The target is the HTH luxR-type domain-containing protein from Rubellimicrobium.

Target sequence: MSFNPILKRVLIYNPNPLLAESLCNGLELCGPFTTKACSRGLMETLVEFRPNIVVLDPGHLPVAPELWRAEVERQLPGCEALAYVDMDDRGAALRCLAAGFVGAVSQGRGIEALVEAVTAANLGGIYVDQSFAPGAPVLRAATEIAEGEGPGHLSDRERYVLEHVARGFSNKEIAGKLGLSAKTVETYRSRAAGKLGLRRKSDIVQFALRNDWLAERPYAM

Starting minibinder sequence: MKKDFPYSEAGAEIMLEGIIEYQKKNGPITFEEFKKIMKEKVKENPEAKEFVEYRIERFKKRREKKQ

Predicted complex (target, then binder):
Amino acid sequence: MSFNPILKRVLIYNPNPLLAESLCNGLELCGPFTTKACSRGLMETLVEFRPNIVVLDPGHLPVAPELWRAEVERQLPGCEALAYVDMDDRGAALRCLAAGFVGAVSQGRGIEALVEAVTAANLGGIYVDQSFAPGAPVLRAATEIAEGEGPGHLSDRERYVLEHVARGFSNKEIAGKLGLSAKTVETYRSRAAGKLGLRRKSDIVQFALRNDWLAERPYAM
Amino acid sequence: MKKDFPYSEAGAEIMLEGIIEYQKKNGPITFEEFKKIMKEKVKENPEAKEFVEYRIERFKKRREKKQ
Repeated sequence: MSFNPILKRVLIYNPNPLLAESLCNGLELCGPFTTKACSRGLMETLVEFRPNIVVLDPGHLPVAPELWRAEVERQLPGCEALAYVDMDDRGAALRCLAAGFVGAVSQGRGIEALVEAVTAANLGGIYVDQSFAPGAPVLRAATEIAEGEGPGHLSDRERYVLEHVARGFSNKEIAGKLGLSAKTVETYRSRAAGKLGLRRKSDIVQFALRNDWLAERPYAM
Repeated sequence: MKKDFPYSEAGAEIMLEGIIEYQKKNGPITFEEFKKIMKEKVKENPEAKEFVEYRIERFKKRREKKQ
């Protein structure tokens, strides 16, 4: 007869040992979790502790989240990962979901959000904090957007969309290239054009020409 | 020839959008419901199909190992 095994082993990785230990303590107050705090030697600790769930900020990883996730899957097949990221770092949340994390939790929320995410993961679910919603009312540049300065800075996705509009691709064609719905492409297009004060397609084309976006022929195939 | 992972930022957006839309009404999404929603969204976005199906298959394999 089988048990109904419950995921109970949670590794919290953070270079700040006080934060890692505090999150472990908070989880243990909320349920029957066996936790371990880790501030160094993440892969060594993963192999020794063999958690069911590891919680970390991808910005603390030495490689891209995709590469890290693949390596953990190789060494600990069955270990799930939760991203614990800055509330304004939607790009990091997206990259982690794309890499195969089972959720993303904002550090700006209390321990209750992390408990909810770990609980959902233990039940085989996926959890994403609502603060990462597309079009959430965050009116300041995200960390990845703020690589330059000022509100006119486009994300890589926003630039990609406007570049392709300027080259004559339809929203549907762009959506196909990006794997998005045409509605989602229109959202990116509208947001990007708004950041730059552009209203018409001709304005977008002129902007791209003035800024040399179309000067280099992209590698075609 | 090595097996390439078909990364798609657009696919990641579709996944996040689908999860959050569901959660607004229902709480955390189950894996079965995630699969259902993703299969609908990729019908209109065939370039993301390989990425999303790869992600679904990897999630599925990890769940099978948890037994």

Nothing here is measured in a laboratory; every structure and every outcome is a computed prediction.

The first variant makes the swaps E9K, G11Q and M15F in the binder's first helix. E9 and G11 have no steady partner, while M15 rests on target L97. The predicted verdict on binding: greatly worsened. No reliable pose emerges, so contacts cannot say which swap is responsible, and the starting design remains the running best.

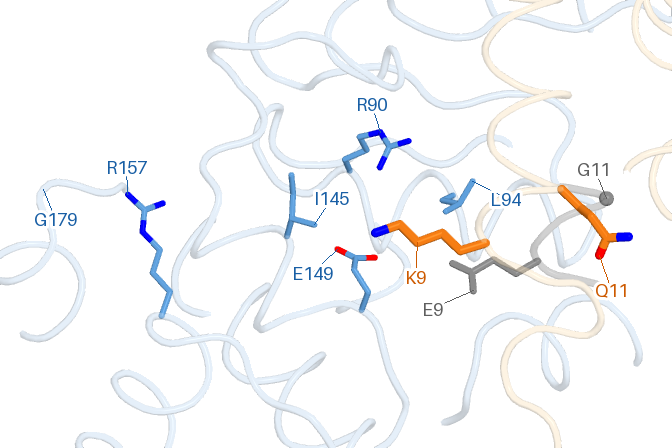
E9K and G11Q with target R90, L94 and R157; old side chains are gray, new ones orange and target residues blue. Here and below, any dashes link polar atoms that lie close in one sampled model; the description keeps to bonds found in a majority of the models.

R58F, in the third helix, replaces an arginine that forms a salt bridge with target E73. The computed consequence is that binding worsens. The phenylalanine lies against target R69, and binder F5 reaches target E66, but this packing apparently does not repay the lost charge pair.

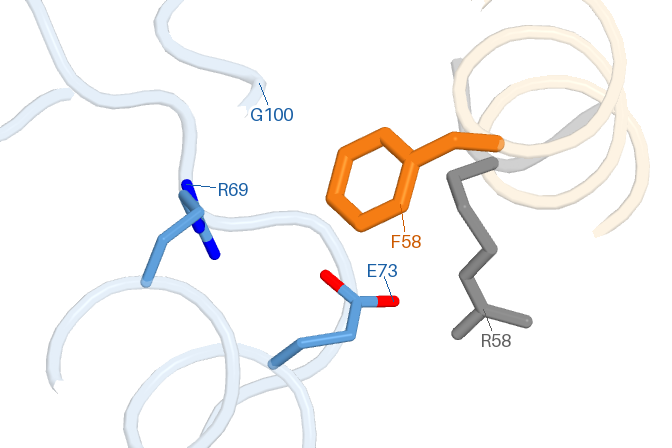
R58F with target R69, E73 and G100.

The next variant combines F59Y, R63D and K66R near the binder's C-terminus. F59 sits against target G100, F101, V102 and I126, R63 hydrogen-bonds to the backbone of target G124, and K66 only grazes the surface. If tested, it should come out behind the running best. R66 gains a salt bridge to target E80 and a bond to the A121 backbone, but Y59 keeps only target I126 and D63 has no steady contact. Aspartate cannot donate arginine's hydrogen bond, which may contribute, though no swap is isolated.

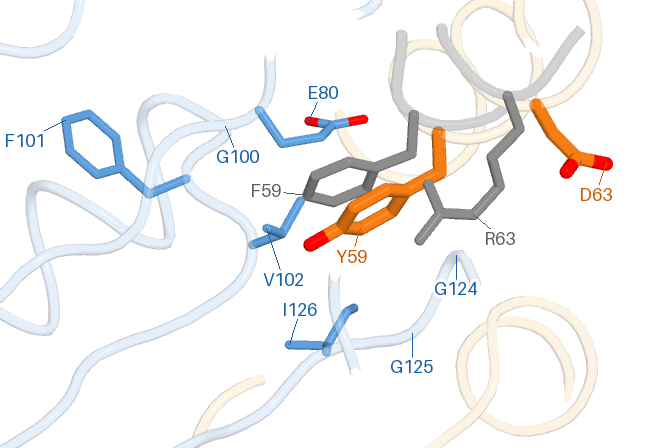
F59Y and R63D with target G100, V102, G124 and I126.

A12E puts a charge where a first-helix alanine lies against target L94. The prediction is a large regression from the running best. The binder can no longer be placed with confidence. Probably a spot that suits a methyl group beside leucine offers a glutamate neither room nor enough water.

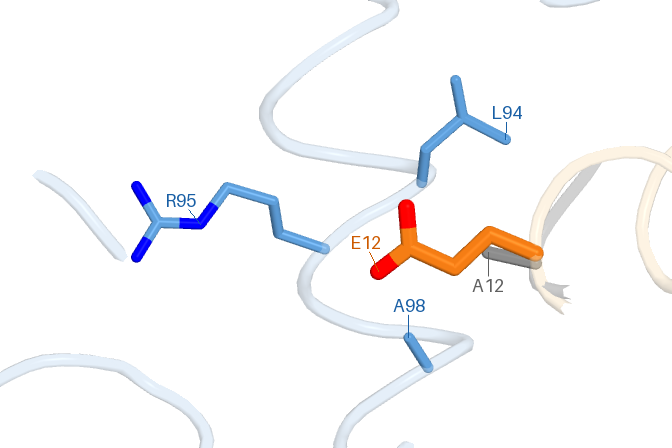
A12E, laid onto the earlier design's pose, with target L94, R95 and A98.

I19L, R55S and K65R come together. In the first helix, I19 touches target I126 and V128; in the third, R55 bonds to the target backbone at A98 and A99; in the tail, K65 meets target P77. These swaps are expected to lower affinity sharply. No dependable pose results. Serine is likely too short for arginine's backbone bonds, but the other swaps may share the cost.

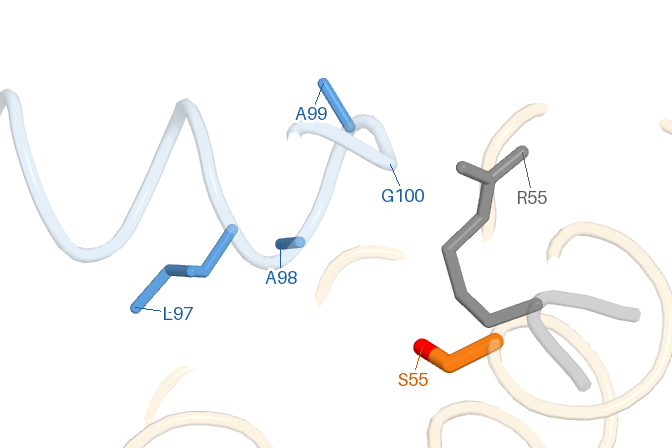
R55S with target L97, A98, A99 and G100.

Q23M changes a first-helix glutamine that touches target V128 and hydrogen-bonds to its backbone. Modelled affinity roughly matches the running best. Methionine gives up the bond and lies across target Y127 and V128, so added nonpolar contact may offset the loss. The swap is not carried forward.

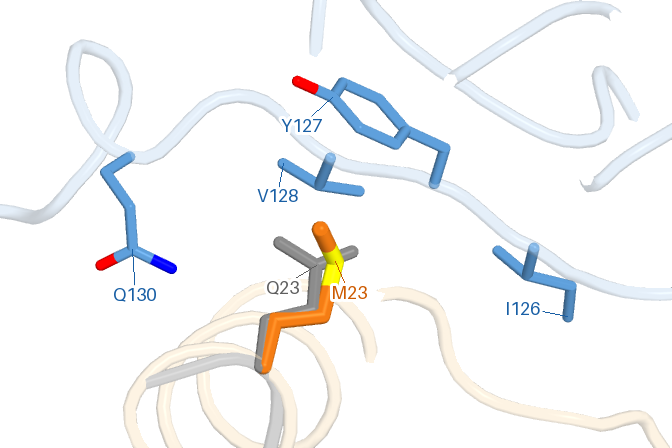
Q23M with target Y127, V128 and Q130.

Another variant joins E9K with R55T and R62Y. E9 has no steady contact, and R55 bonds to the target's A98 and A99 backbone. R62, in the third helix, forms salt bridges with target E73 and E80 and bonds to the G100 backbone, close to the like charge of target R69. The computed verdict on binding: worsened. The pose is uncertain, so the loss of both arginines' polar contacts is only a plausible explanation.

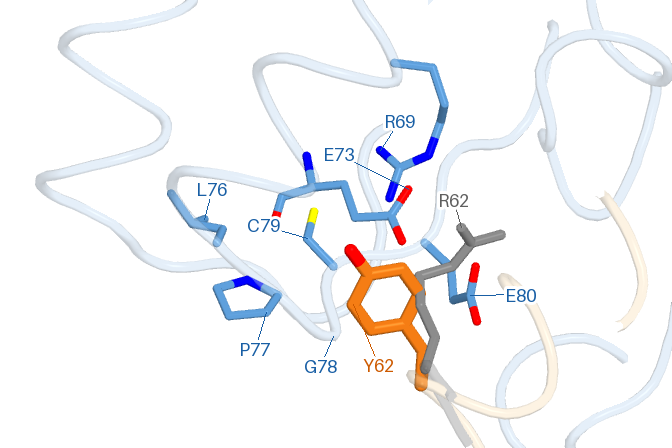
R62Y, laid onto the earlier design's pose, with target R69, E73 and E80.

L16I alters a first-helix leucine nestled among target L94, L97, V128, F132, A133 and P134. In the prediction, binding worsens. Isoleucine reaches only L94 and L97 of that patch. It is just as hydrophobic but branches nearer the backbone, which suggests that shape and reach matter here.

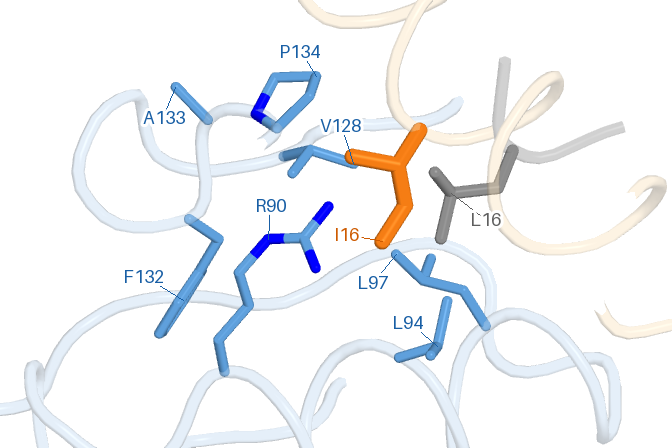
L16I with target L94, L97, V128 and F132.

A10P, R55M and R63Q follow. A10, in the first helix, has no steady partner, while R55 and R63 bond to the target backbone around A98 and at G124, respectively. This variant is predicted to fall behind the running best. P10 makes no steady contact, M55 rests on target A98, and Q63 merely brushes target G124. The pose shifts, and binder E13 loses its salt bridge to target R90. Lost backbone bonds or proline's effect on the helix could each be responsible.

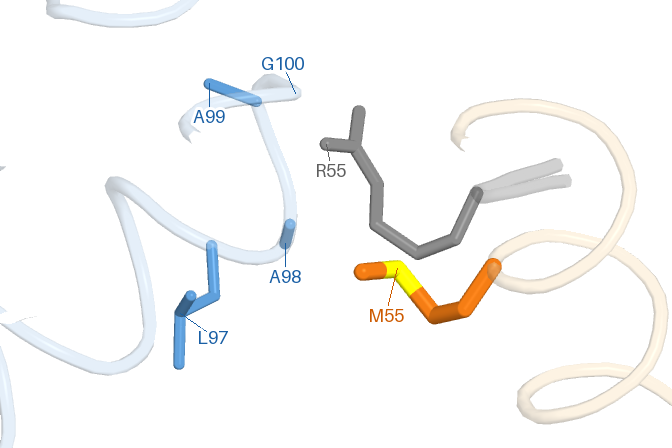
R55M with target L97, A98, A99 and G100.

The next swaps are A10I, E17D and R62K. A10 lacks a steady contact, E17 in the same helix leans on target P134, and R62 pairs with target E73 and E80. The computed result is a regression from the running best. There is no trustworthy pose to explain it. E17D and R62K preserve charge while changing reach and bonding geometry, so charge alone may not suffice.

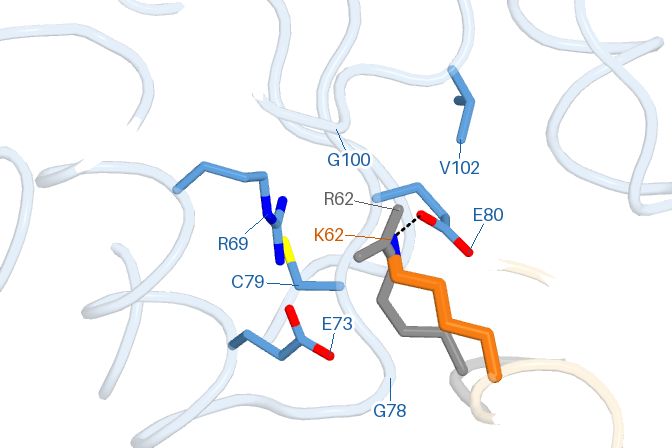
R62K with target E73, E80 and G100.

L16G removes the side chain that fills the target's nonpolar patch around L94, V128 and F132. It is expected to lower affinity. Glycine scarcely reaches target L94, although binder F5 picks up target E66. As with isoleucine, lost packing is the likely cost, and glycine may also loosen the helix.

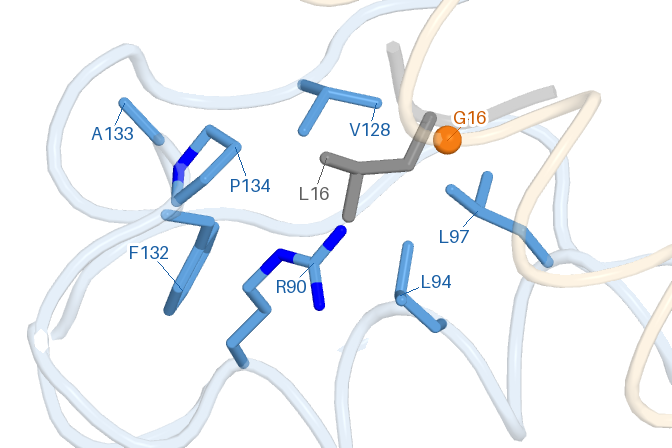
L16G with target L94, L97, V128 and F132.

M15V shortens the first-helix residue that rests on target L97. Predicted affinity falls far below the running best, which is still the starting design. No convincing pose remains. Valine is short, branched and less at home in a helix; together with the variant containing M15F, this suggests that methionine's flexible length suits the position.

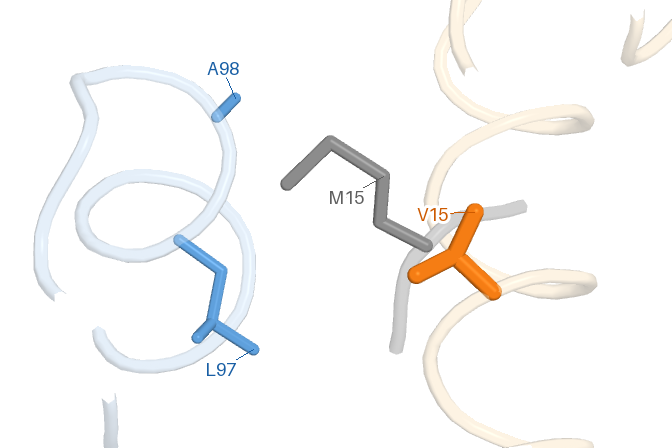
M15V with target L97 and A98.

A10I now appears alone, at the alanine with no steady target contact. The predicted verdict on binding: improved. Isoleucine reaches target Y188, probably extending the interface by laying nonpolar surface against the ring. This variant becomes the running best, and it implies that the earlier setback with A10I involves E17D, R62K or both.

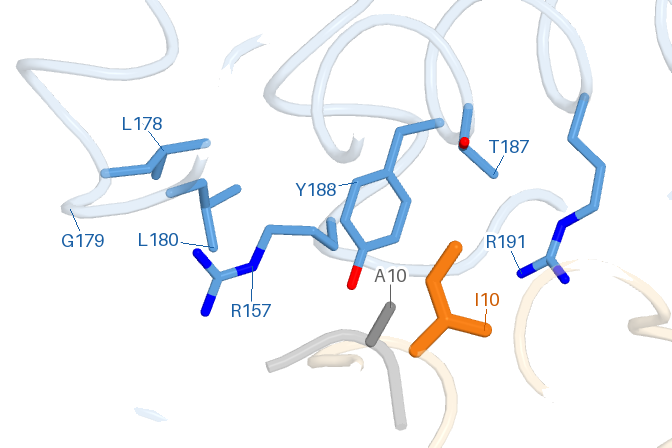
A10I with target L180, T187, Y188 and R191.

On that background come F5Q, I10R and R62E. F5, in the opening loop, grazes target A98, I10 lies on target Y188, and R62 pairs with target E73 and E80. The modelled consequence is that binding worsens greatly. The pose is unresolved. Glutamate could repel the target's acids and arginine could spoil the Y188 contact, but these effects cannot be separated.

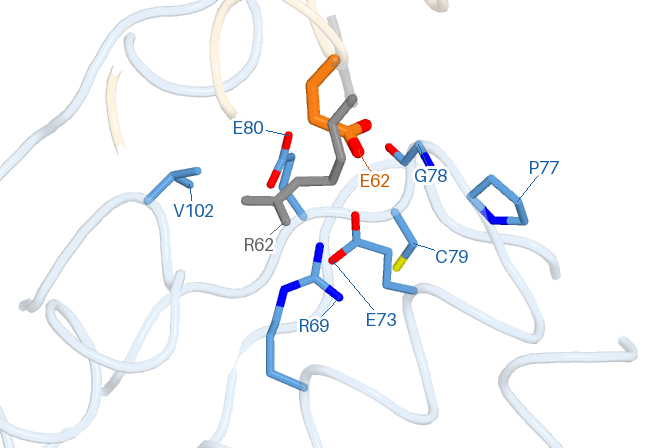
R62E with target R69, E73 and E80.

T30R, N45T and F59Y are also made on the A10I design. The loop residues T30 and N45 skim target G125 and R191, respectively, and F59 touches target G100, V102 and I126. If tested, this variant should come out ahead of the running best. R30 bonds to the backbone of target L123, Y59 bonds to that of G124 while keeping I126, and T45 hardly touches the target. Binder F5 settles on target A98 and A99, while binder R62 loses its bridge to E73. The new backbone bonds may explain the gain, though F59Y also appears in a losing variant. All three swaps are carried forward.

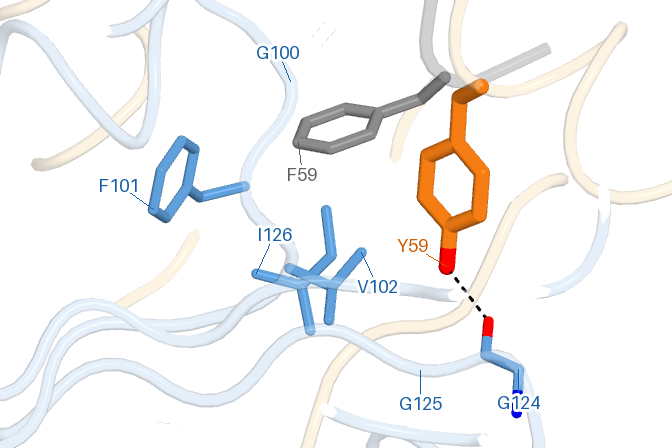
F59Y with target G100, V102, G124 and I126.

F5R, E17S and R58K are tried together. In the running best, F5 lies on target E66, A98 and A99, while E17 and R58 form salt bridges with target R140 and E73, respectively. The prediction is a severe regression. R5 makes only glancing contact, and S17 and K58 hold nothing steadily. The pose shifts, pulling binder E9 off target L180, S181 and T184. Losing ring packing and salt bridges together probably outweighs the contacts gained elsewhere, and the swaps are dropped.

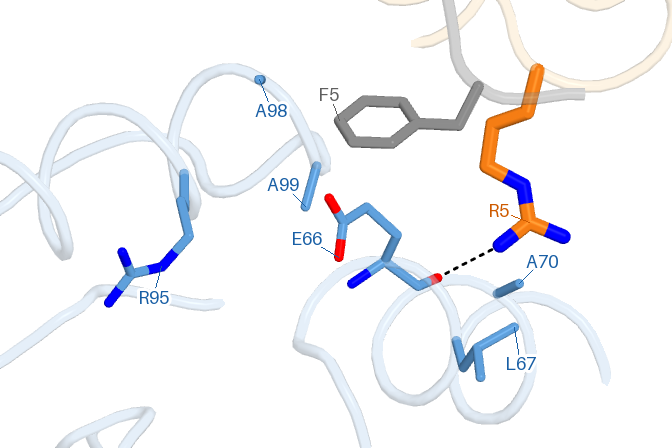
F5R with target E66, A98 and A99.

F51I, Y59F and R62N all lie in the third helix. F51 touches target A98, Y59 bonds to the target's G124 backbone, and R62 pairs with target E80 and bonds to the A121 and G125 backbone. The combination is expected to raise affinity. I51 keeps target A98, F59 keeps target I126, and N62 hydrogen-bonds to target E80. These local contacts do not explain the gain. It may arise elsewhere, as binder F5, I10 and E13 add contacts with target R95, T184 and Y188, respectively, though binder M15 leaves L97. The swaps are kept.

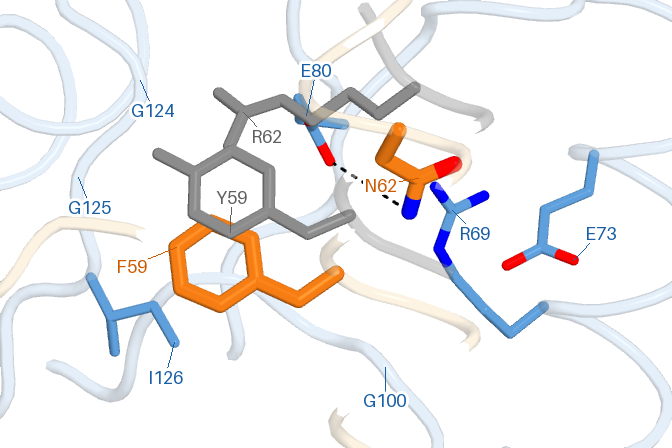
R62N and Y59F with target E80, G124 and I126.

That variant is the overall best, with a confidently modelled interface and predicted binding far better than the start. It carries A10I, T30R, N45T, F51I and R62N, with position 59 back at phenylalanine.

Final sequence: MKKDFPYSEIGAEIMLEGIIEYQKKNGPIRFEEFKKIMKEKVKETPEAKEIVEYRIERFKKNREKKQ

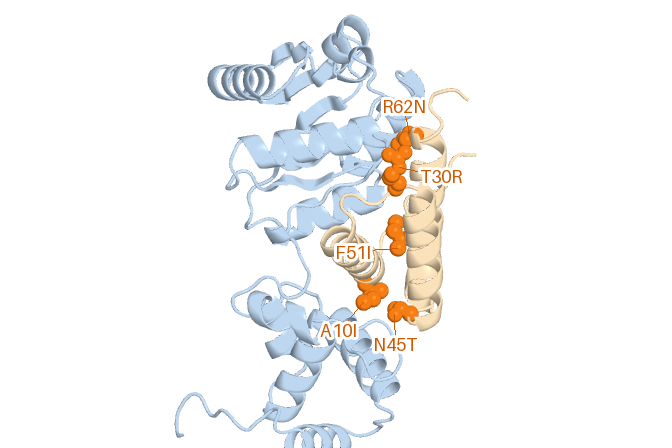
The final complex, with the target pale blue, the binder pale orange and side chains that differ from the start as orange spheres.

The predictions favor a binder whose first helix fits closely against the target's nonpolar surface around L94, A98, I126, V128 and F132. On the binder, that means a small alanine at 12, a flexible methionine at 15 and leucine at 16, with I19 and I20 continuing the face. Isoleucine at 10 extends it to target Y188 and is the only gain traced to a single swap. Position 23 accepts glutamine or methionine.

Around this core, the favored design places binder E13 against target R90 and R157, binder E17 and E44 against target R191, and binder R58 against target E73. Binder R30 and R55 donate hydrogen bonds to the target's backbone, and I29 pairs backbone to backbone with target I126. Every variant replacing binder F5, E17, R55 or R63 fares worse, though always alongside other swaps. Improved designs carry either phenylalanine or tyrosine at 59, and either arginine or asparagine at 62 to engage target E80.

The predictions argue against a bulky charged residue at binder position 12, valine at 15, isoleucine or glycine at 16, and an aromatic ring in place of R58. With less certainty, they also discourage acidic residues at 62 and 63 and shorter side chains at 55.